The starting design is an 80-residue minibinder that lays its first helix across a largely helical site on its target, a bacterial HEPN domain-containing protein.

Starting design: MLTKEELIERFYEFAYLLIARAIVAFAKGSEEAARKVFEEGVELLFKDSSELSEENKKILYNYFKKRYRKAVKEFKKYLN

Target: MTLPGVQQHASLAAGRWFELSLAEQLGNIGSEYERAWRWKRQGRQDYFEKAFARMLELLDLTLADRRWHNHRLKELTRLREQTCQEFNNEQRPGLSKYFLYFGILARSRA

This is the structural model for those sequences.
Amino acid sequence: MTLPGVQQHASLAAGRWFELSLAEQLGNIGSEYERAWRWKRQGRQDYFEKAFARMLELLDLTLADRRWHNHRLKELTRLREQTCQEFNNEQRPGLSKYFLYFGILARSRA
Amino acid sequence: MLTKEELIERFYEFAYLLIARAIVAFAKGSEEAARKVFEEGVELLFKDSSELSEENKKILYNYFKKRYRKAVKEFKKYLN
Repeated sequence: MTLPGVQQHASLAAGRWFELSLAEQLGNIGSEYERAWRWKRQGRQDYFEKAFARMLELLDLTLADRRWHNHRLKELTRLREQTCQEFNNEQRPGLSKYFLYFGILARSRA
Repeated sequence: MLTKEELIERFYEFAYLLIARAIVAFAKGSEEAARKVFEEGVELLFKDSSELSEENKKILYNYFKKRYRKAVKEFKKYLN
């Protein structure tokens, strides 16, 4: 057991997460991203830390999903790095539009 | 060898991920920074994908550019 949130979301770890599309996985990560920034702005350090840990747990589950171990993986790794940099560098939330963007692009189709 | 539909099905998530990174560069800097991220990311993909024919790369680039232009247009709406 590598992360506290994995125990609290055993059904997700048991395979439901790996049944989601990449867009769905990133949408769920985006929800935690938004929650983490909301708590951080409100000064609620305890809620921020929980949301941030949950966000990273989901990112790491997505990186572990073998369906993306191809040309997608480098970009997913960069996304994790960039997300951590935003929180570590006290930058304004810039990624919320990008996670929401996957929903927009999925609906637009080629 | 691969149809346009098969190429898109294989690479559309890459387009999403790269374009998202480009929009971050737009938000932190400029549209020019976004374009640079986008073009360099596509170049790297094609360098790493020697199995793709030049025709496949042309089809993919046209698709990627179309999606990129749409994403930039939508992001500009948020700036206004």

Along that helix, binder R10, F11 and F14 meet target H71, while binder E13 and R21 form salt bridges with target R72 and E75, respectively. Binder Y16, L17, I23 and V24 cover a surface that includes target L76, Y98, F102 and L105. The second and third helices add contacts alongside.

All structures and binding changes here are computed, not measured. Each step makes substitutions in the current lead, the best binder so far.

## Step 1: E13I/A71R

Binder E13 pairs with target R72 and touches target L22, while binder A71 has no steady target contact. How does E13I/A71R alter the interaction?

Result: The predicted interaction is greatly diminished, and the starting design stays. No reliable pose emerges. Losing the salt bridge may contribute, but so may the added arginine.

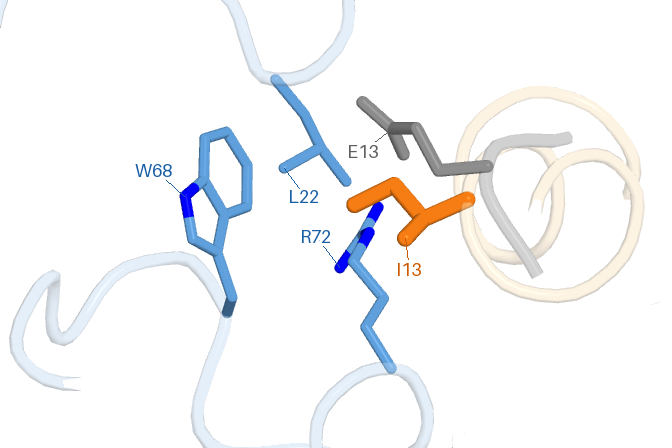
E13I is overlaid on the earlier pose beside target L22, W68 and R72, with the old side chain gray, the new one orange and target residues blue. Throughout, dashed lines are the polar contacts of just the one model drawn; some don't hold up in repeat predictions, and the text doesn't count them.

## Step 2: Y16W

Binder Y16 rests against target F102 and L105 and hydrogen-bonds to the latter's backbone. What does Y16W do to affinity?

Result: It sharply reduces predicted affinity and is dropped. The binder's placement becomes uncertain, perhaps because tryptophan is bulkier and lacks the hydroxyl.

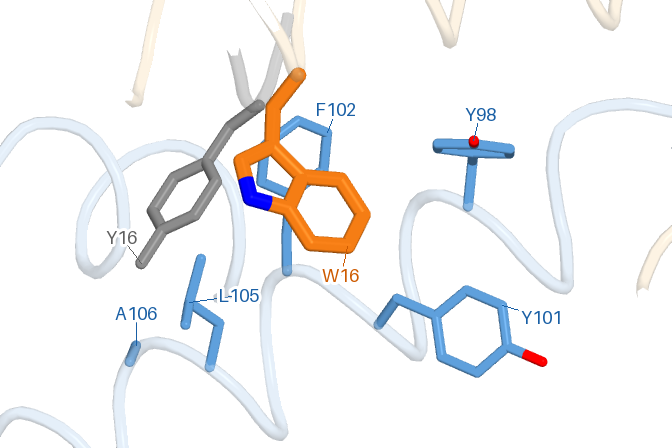
Y16W is shown with target Y98, Y101, F102, L105 and A106.

## Step 3: L17R/R21L

Binder L17 nestles against target R72, E75 and L76, and binder R21 pairs with target E75 beside target R78. Should we expect L17R/R21L to improve the binder?

Result: No, expect a steep decline; neither is kept. With no dependable pose, we can only infer that burying a charge, removing a salt bridge, or both are costly.

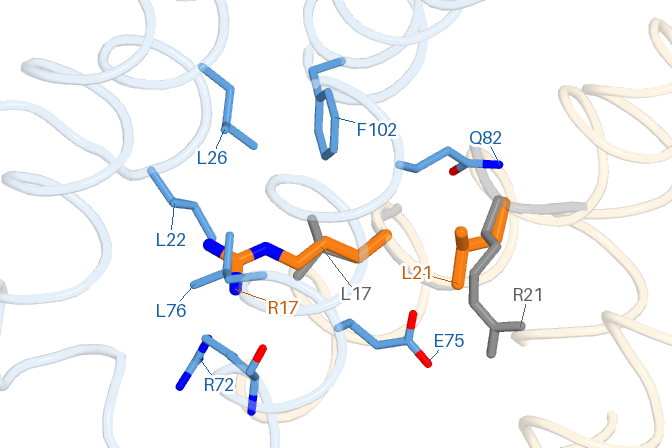
L17R/R21L is overlaid on the earlier pose near target R72, E75 and L76.

## Step 4: A27I/R67K

Binder A27 grazes target Y98, and binder R67, on the third helix, hydrogen-bonds to the backbone of target R109. How does A27I/R67K change the interaction?

Result: The modelled interaction is much weaker, so the current lead stands. No convincing complex is predicted. Isoleucine might crowd the surface, or the shorter lysine might miss the hydrogen bond.

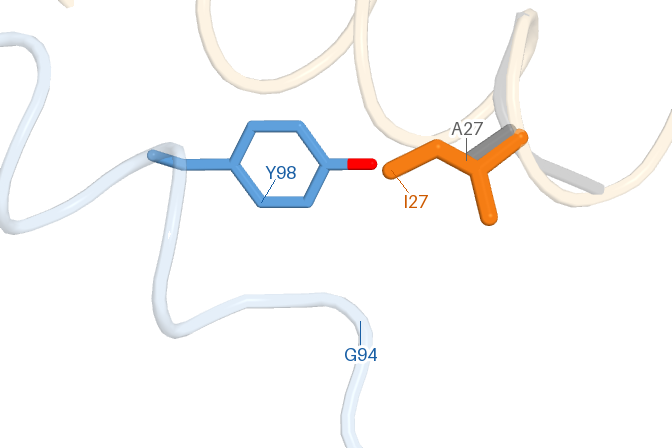
A27I is placed on the earlier pose beside target G94 and Y98.

## Step 5: F11H/L18K

Binder F11 leans on target H71, and binder L18 just reaches target E75. What does F11H/L18K do to affinity?

Result: It leaves predicted affinity about the same and is not adopted. Binder H11 has no steady contact, and K18 only brushes target E75. The pose shifts, adding contacts at binder E13, L17 and A20 that may offset losses at L17, I23 and V24.

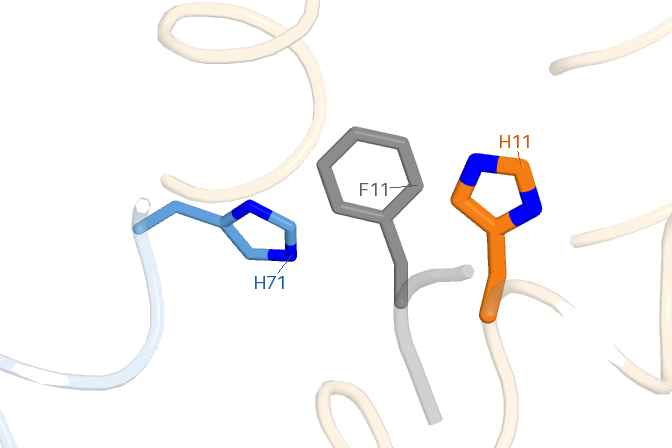
F11H is shown beside target H71.

## Step 6: R10E

Binder R10, early in the first helix, makes backbone hydrogen bonds with target H71 and R72. If we introduce R10E, should the binder improve?

Result: Yes, improvement is expected, and R10E enters the current lead. E10 keeps those bonds, settles against target H71 and forms a salt bridge with target R72. Binder V24 also reaches target L95. An acid plausibly suits this positive neighborhood better than another arginine.

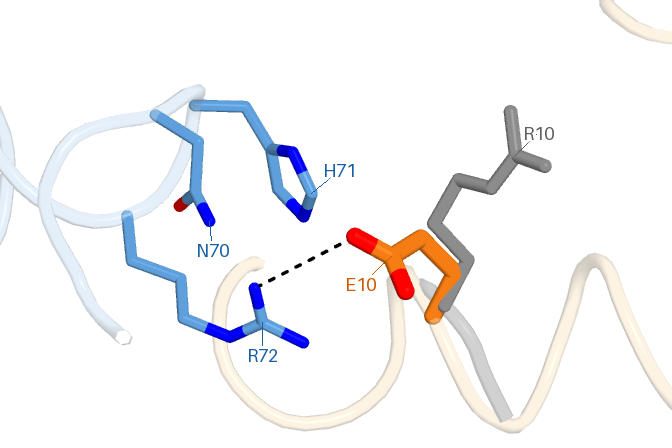
R10E is shown with target N70, H71 and R72.

## Step 7: L18S

In the current lead, binder L18 lies against target E75. How does L18S alter the interaction?

Result: The predicted interaction is greatly diminished, so leucine stays. The variant has no trustworthy pose. Since lysine is tolerated here in step 5, alongside F11H, the position may need a long side chain that favors a helix, which serine is not.

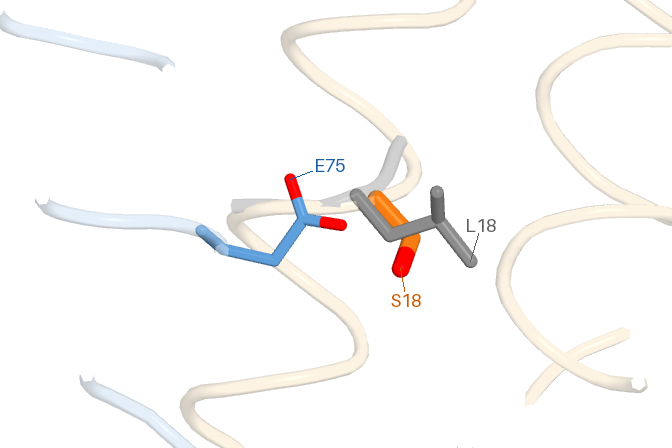
L18S is overlaid on the earlier pose beside target E75.

## Step 8: Y16R/Y78L

Binder Y16 touches target F102 and L105, while binder Y78, on the third helix, touches target K97. What does Y16R/Y78L do to affinity?

Result: It lowers computed affinity drastically and is discarded. The binder cannot be placed reliably. Two aromatic rings go at once, so this step cannot separate their effects.

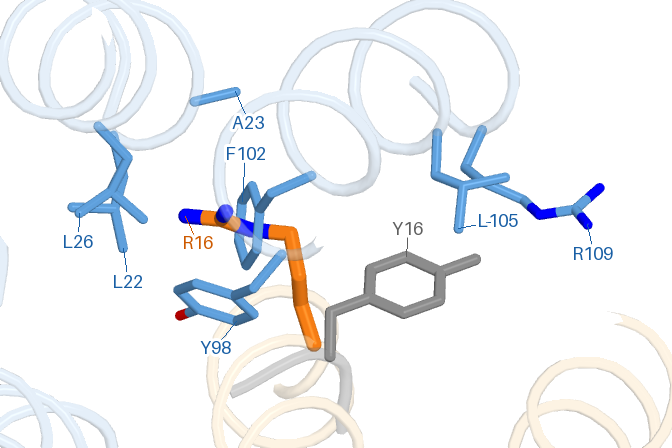
Y16R is placed on the earlier pose near target L22, F102 and L105.

## Step 9: L17A/L45Y

Binder L17 now sits among target E75, L76 and F102, and binder L45, on the second helix, meets target H71. Should we expect a gain from L17A/L45Y?

Result: No, expect a large decline; both leucines remain. The bound arrangement is uncertain. Alanine could leave a hollow in the interface, while tyrosine could crowd target H71.

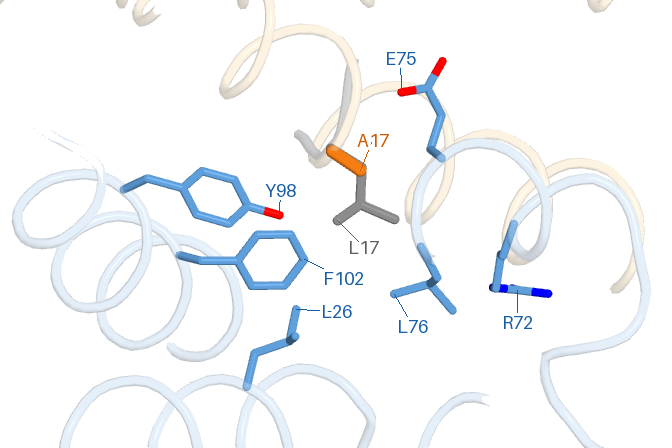
L17A is overlaid on the earlier pose among target E75, L76 and F102.

## Step 10: L18Y/A20Y

Binder L18 contacts target E75, and binder A20 fits against target Y98. How does L18Y/A20Y affect the interaction?

Result: The modelled interaction is far weaker, and the pair is set aside. No clear pose appears. A ring may not fit where alanine's methyl sits, although L18Y could also be responsible.

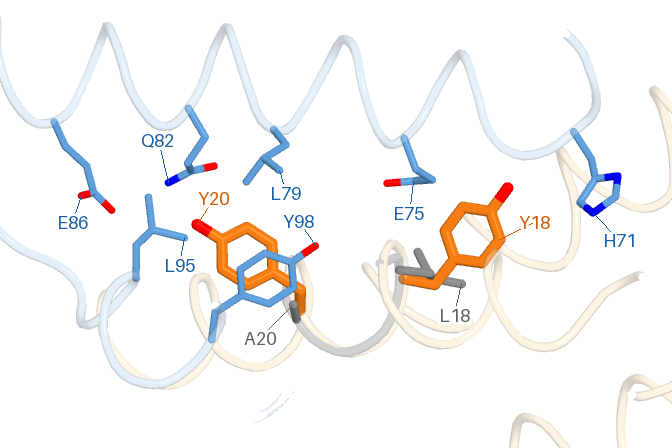
L18Y/A20Y is placed on the earlier pose near target E75, Q82 and Y98.

## Step 11: Y16R

Binder Y16 still holds its ring against target F102 and L105. What does Y16R alone do to affinity?

Result: It greatly reduces predicted affinity, so tyrosine stays. Again there is no reliable pose, showing that Y16R could suffice to explain step 8. Taken with Y16W, this suggests a site suited to an uncharged ring of tyrosine's size.

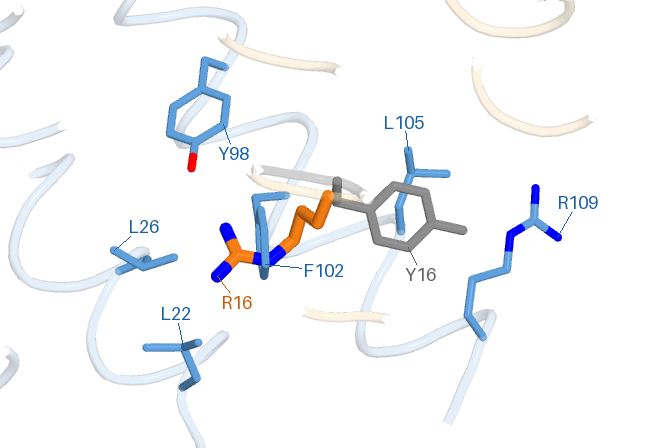
Y16R is overlaid on the earlier pose near target F102, L105 and R109.

## Step 12: Y12R/F75M

Binder Y12, on the first helix, makes no lasting target contact, and binder F75, on the third, skims target K97. Should Y12R/F75M improve the binder?

Result: Yes, improvement is expected, and both join R10E in the current lead. Yet binder R12 lies near the like charge of target R109, binder M75 has no steady contact, and binder Y78 leaves target K97. These contacts do not explain the gain.

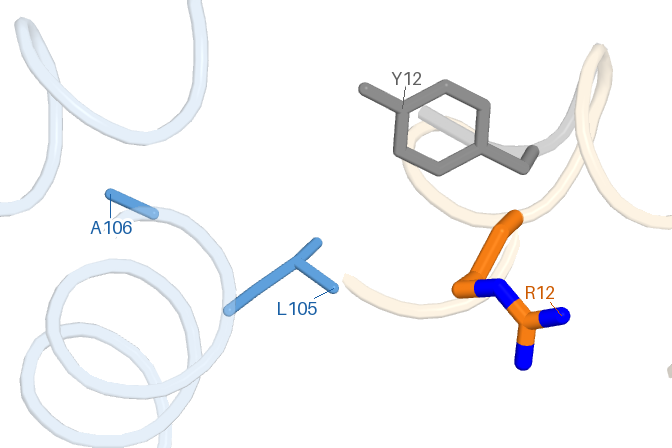
Y12R is shown with target L105 and A106.

## Step 13: F14Y

Binder F14 presses against target H71 and E75. How does F14Y, which adds a hydroxyl, alter the interaction?

Result: The predicted interaction is greatly diminished, and phenylalanine is retained. Y14 keeps target H71 but loses target E75. The pose shifts, and despite new contacts elsewhere, binder E10 loses its salt bridge and binder L18 its contact with target E75. The hydroxyl may be hard to accommodate in this packing.

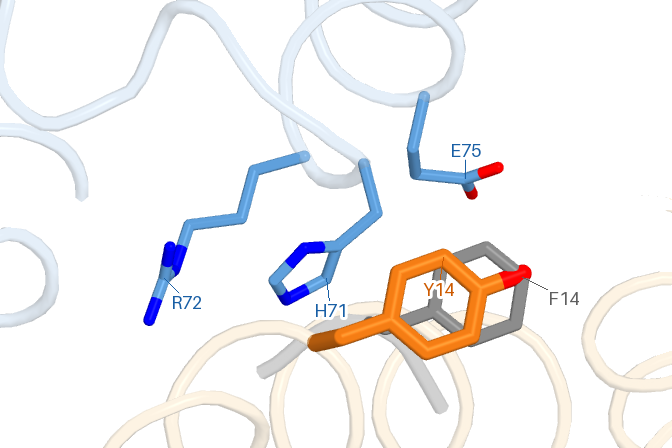
F14Y is shown with target H71, R72 and E75.

## Step 14: F14Y/Y78F

Binder F14 lies on target H71 and E75, while binder Y78 now only grazes target R92. What does F14Y/Y78F do to affinity?

Result: It cuts predicted affinity sharply, and neither is kept. Binder Y14 again loses target E75, and binder F78 merely brushes target K97 and L100. F14Y probably drives the decline, with no rescue from Y78F.

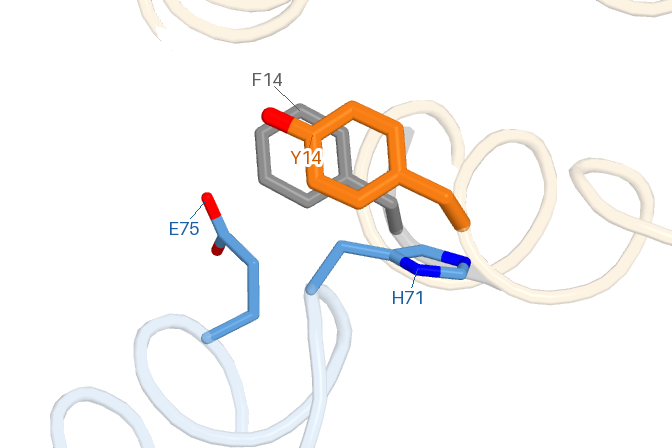
F14Y is shown beside target H71 and E75.

## Step 15: L44E/S49E

Binder L44, on the second helix, scarcely reaches target K74 and R78, and binder S49, in a loop, has no steady contact. Should we expect L44E/S49E to help?

Result: Yes, a large improvement is expected, and both are carried forward. Binder E44 forms salt bridges with target K74 and R78, despite the nearby target E75, while binder E49 just grazes target H71. The pose shifts, bringing binder Y16 onto target A106 and binder I19 onto target L105. The new charge pairs are the likeliest cause, though neither substitution is tested alone.

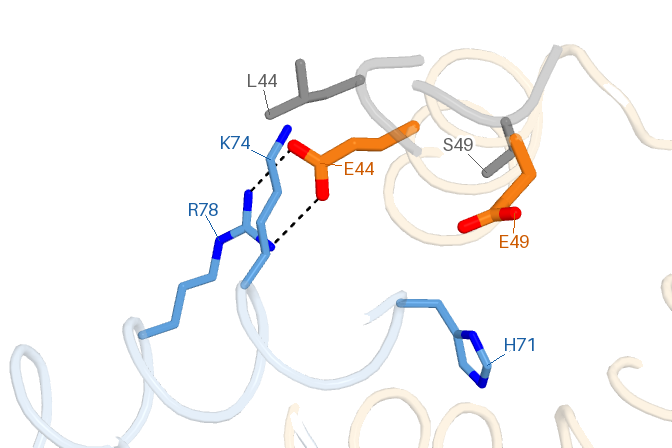
L44E/S49E is shown with target H71, K74 and R78.

## Step 16: E10W

Binder E10 now touches target H71 and makes a backbone hydrogen bond with it. How does E10W change the interaction?

Result: The computed interaction is diminished, so glutamate stays. W10 rests on target N70 and H71, with backbone bonds to target H71 and R72, but binder Y16, I19 and A27 lose contacts. The bulky ring may unsettle the helix, and it gives up a charge suited to this region.

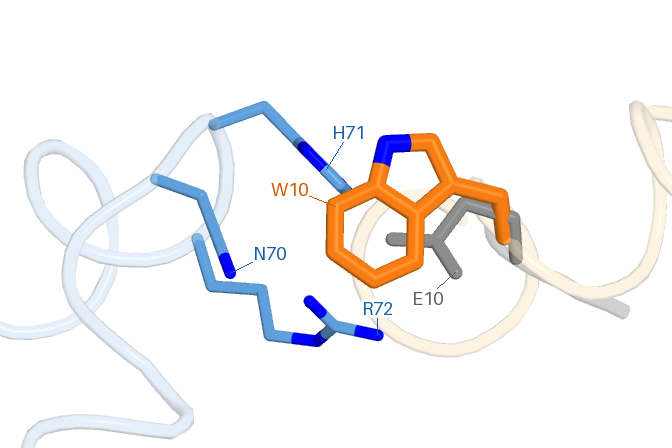
E10W is shown with target N70, H71 and R72.

## Step 17: R21K

Binder R21 pairs with target E75 and lies along target R78 and Y98. What does R21K do to affinity?

Result: It reduces predicted affinity and is not adopted. K21 keeps the salt bridge but loses the packing against target R78 and Y98. Charge alone seems insufficient, with arginine's broad, flat tip likely supplying useful surface.

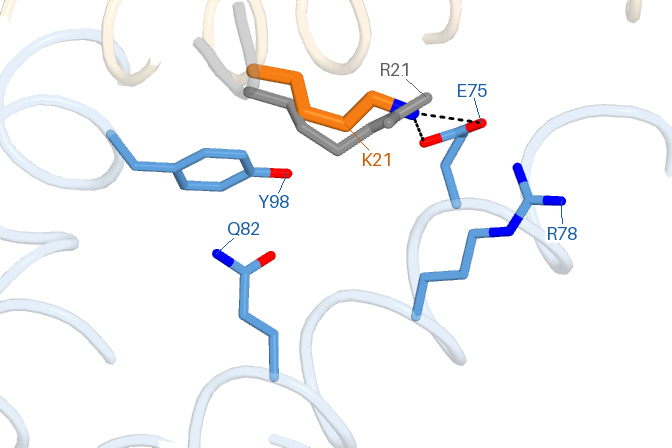
R21K is shown with target E75, R78, Q82 and Y98.

## Step 18: A20G

Binder A20 tucks its methyl against target Y98 and F102. If we introduce A20G, should the binder improve?

Result: No, expect a steep decline; alanine remains. G20 hardly reaches target Y98 and loses target F102. Glycine probably leaves a gap and may also loosen the helix.

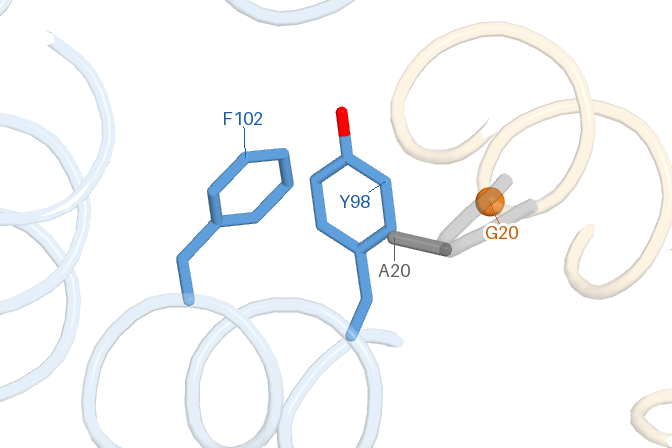
A20G is shown beside target Y98 and F102.

## Step 19: F11L/R21G

Binder F11 touches target H71, and binder R21 engages target E75, R78 and Y98. How does F11L/R21G alter the interaction?

Result: The predicted interaction is greatly diminished, and the current lead stands. No dependable pose emerges. Glycine can supply neither the salt bridge nor the packing, a likely cost given step 17, though F11L may contribute.

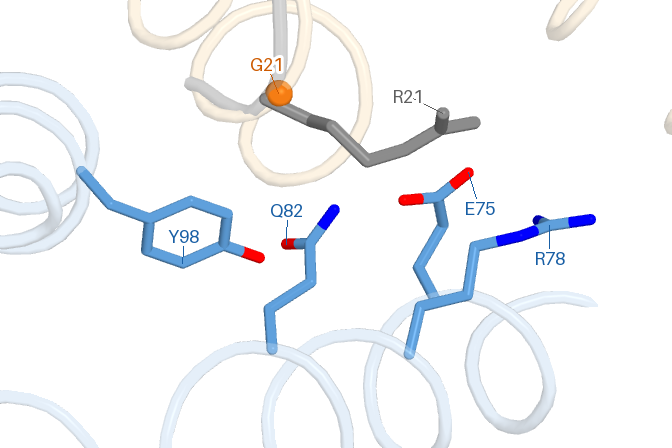
R21G is overlaid on the earlier pose near target E75, R78 and Y98.

## What the target wants

The best design overall carries R10E/Y12R/L44E/S49E/F75M and is predicted to bind far better than the start, with a confidently modelled interface.

Final design: MLTKEELIEEFREFAYLLIARAIVAFAKGSEEAARKVFEEGVEELFKDESELSEENKKILYNYFKKRYRKAVKEMKKYLN

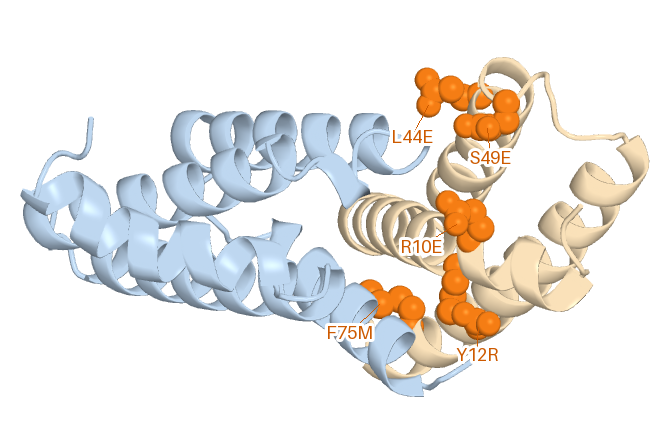
The final complex shows the target in pale blue and the binder in pale orange, with side chains that differ from the start as orange spheres.

The predictions favor a closely fitted first helix. Binder F14 offers a plain aromatic ring to target H71 and E75, and binder Y16 a tyrosine to target F102, L105 and A106. Binder L17 supplies an aliphatic side chain among target L22, L76 and F102, and binder A20 a methyl against target Y98 and F102. Binder I19, I23 and V24 extend this nonpolar face, although they are never varied.

Around that core, the predictions favor complementary charges: binder E13 against target R72, with another acid at binder position 10; arginine at binder position 21 against target E75; and binder E44 and D48 facing target K74, with E44 also reaching target R78. Binder R12, E49 and M75 arrive in paired substitutions, so their individual worth is uncertain, though M75 touches target K97 and Y101 in the final complex.

On the binder, the predictions argue against a hydroxyl on the ring at 14, tryptophan or arginine at 10 or 16, serine at 18, glycine at 20 and lysine at 21. Paired substitutions also caution against removing the acid at 13, shrinking or charging 17, and enlarging 20. What they favor is keeping the core's shape and placing acids beside the target's basic residues.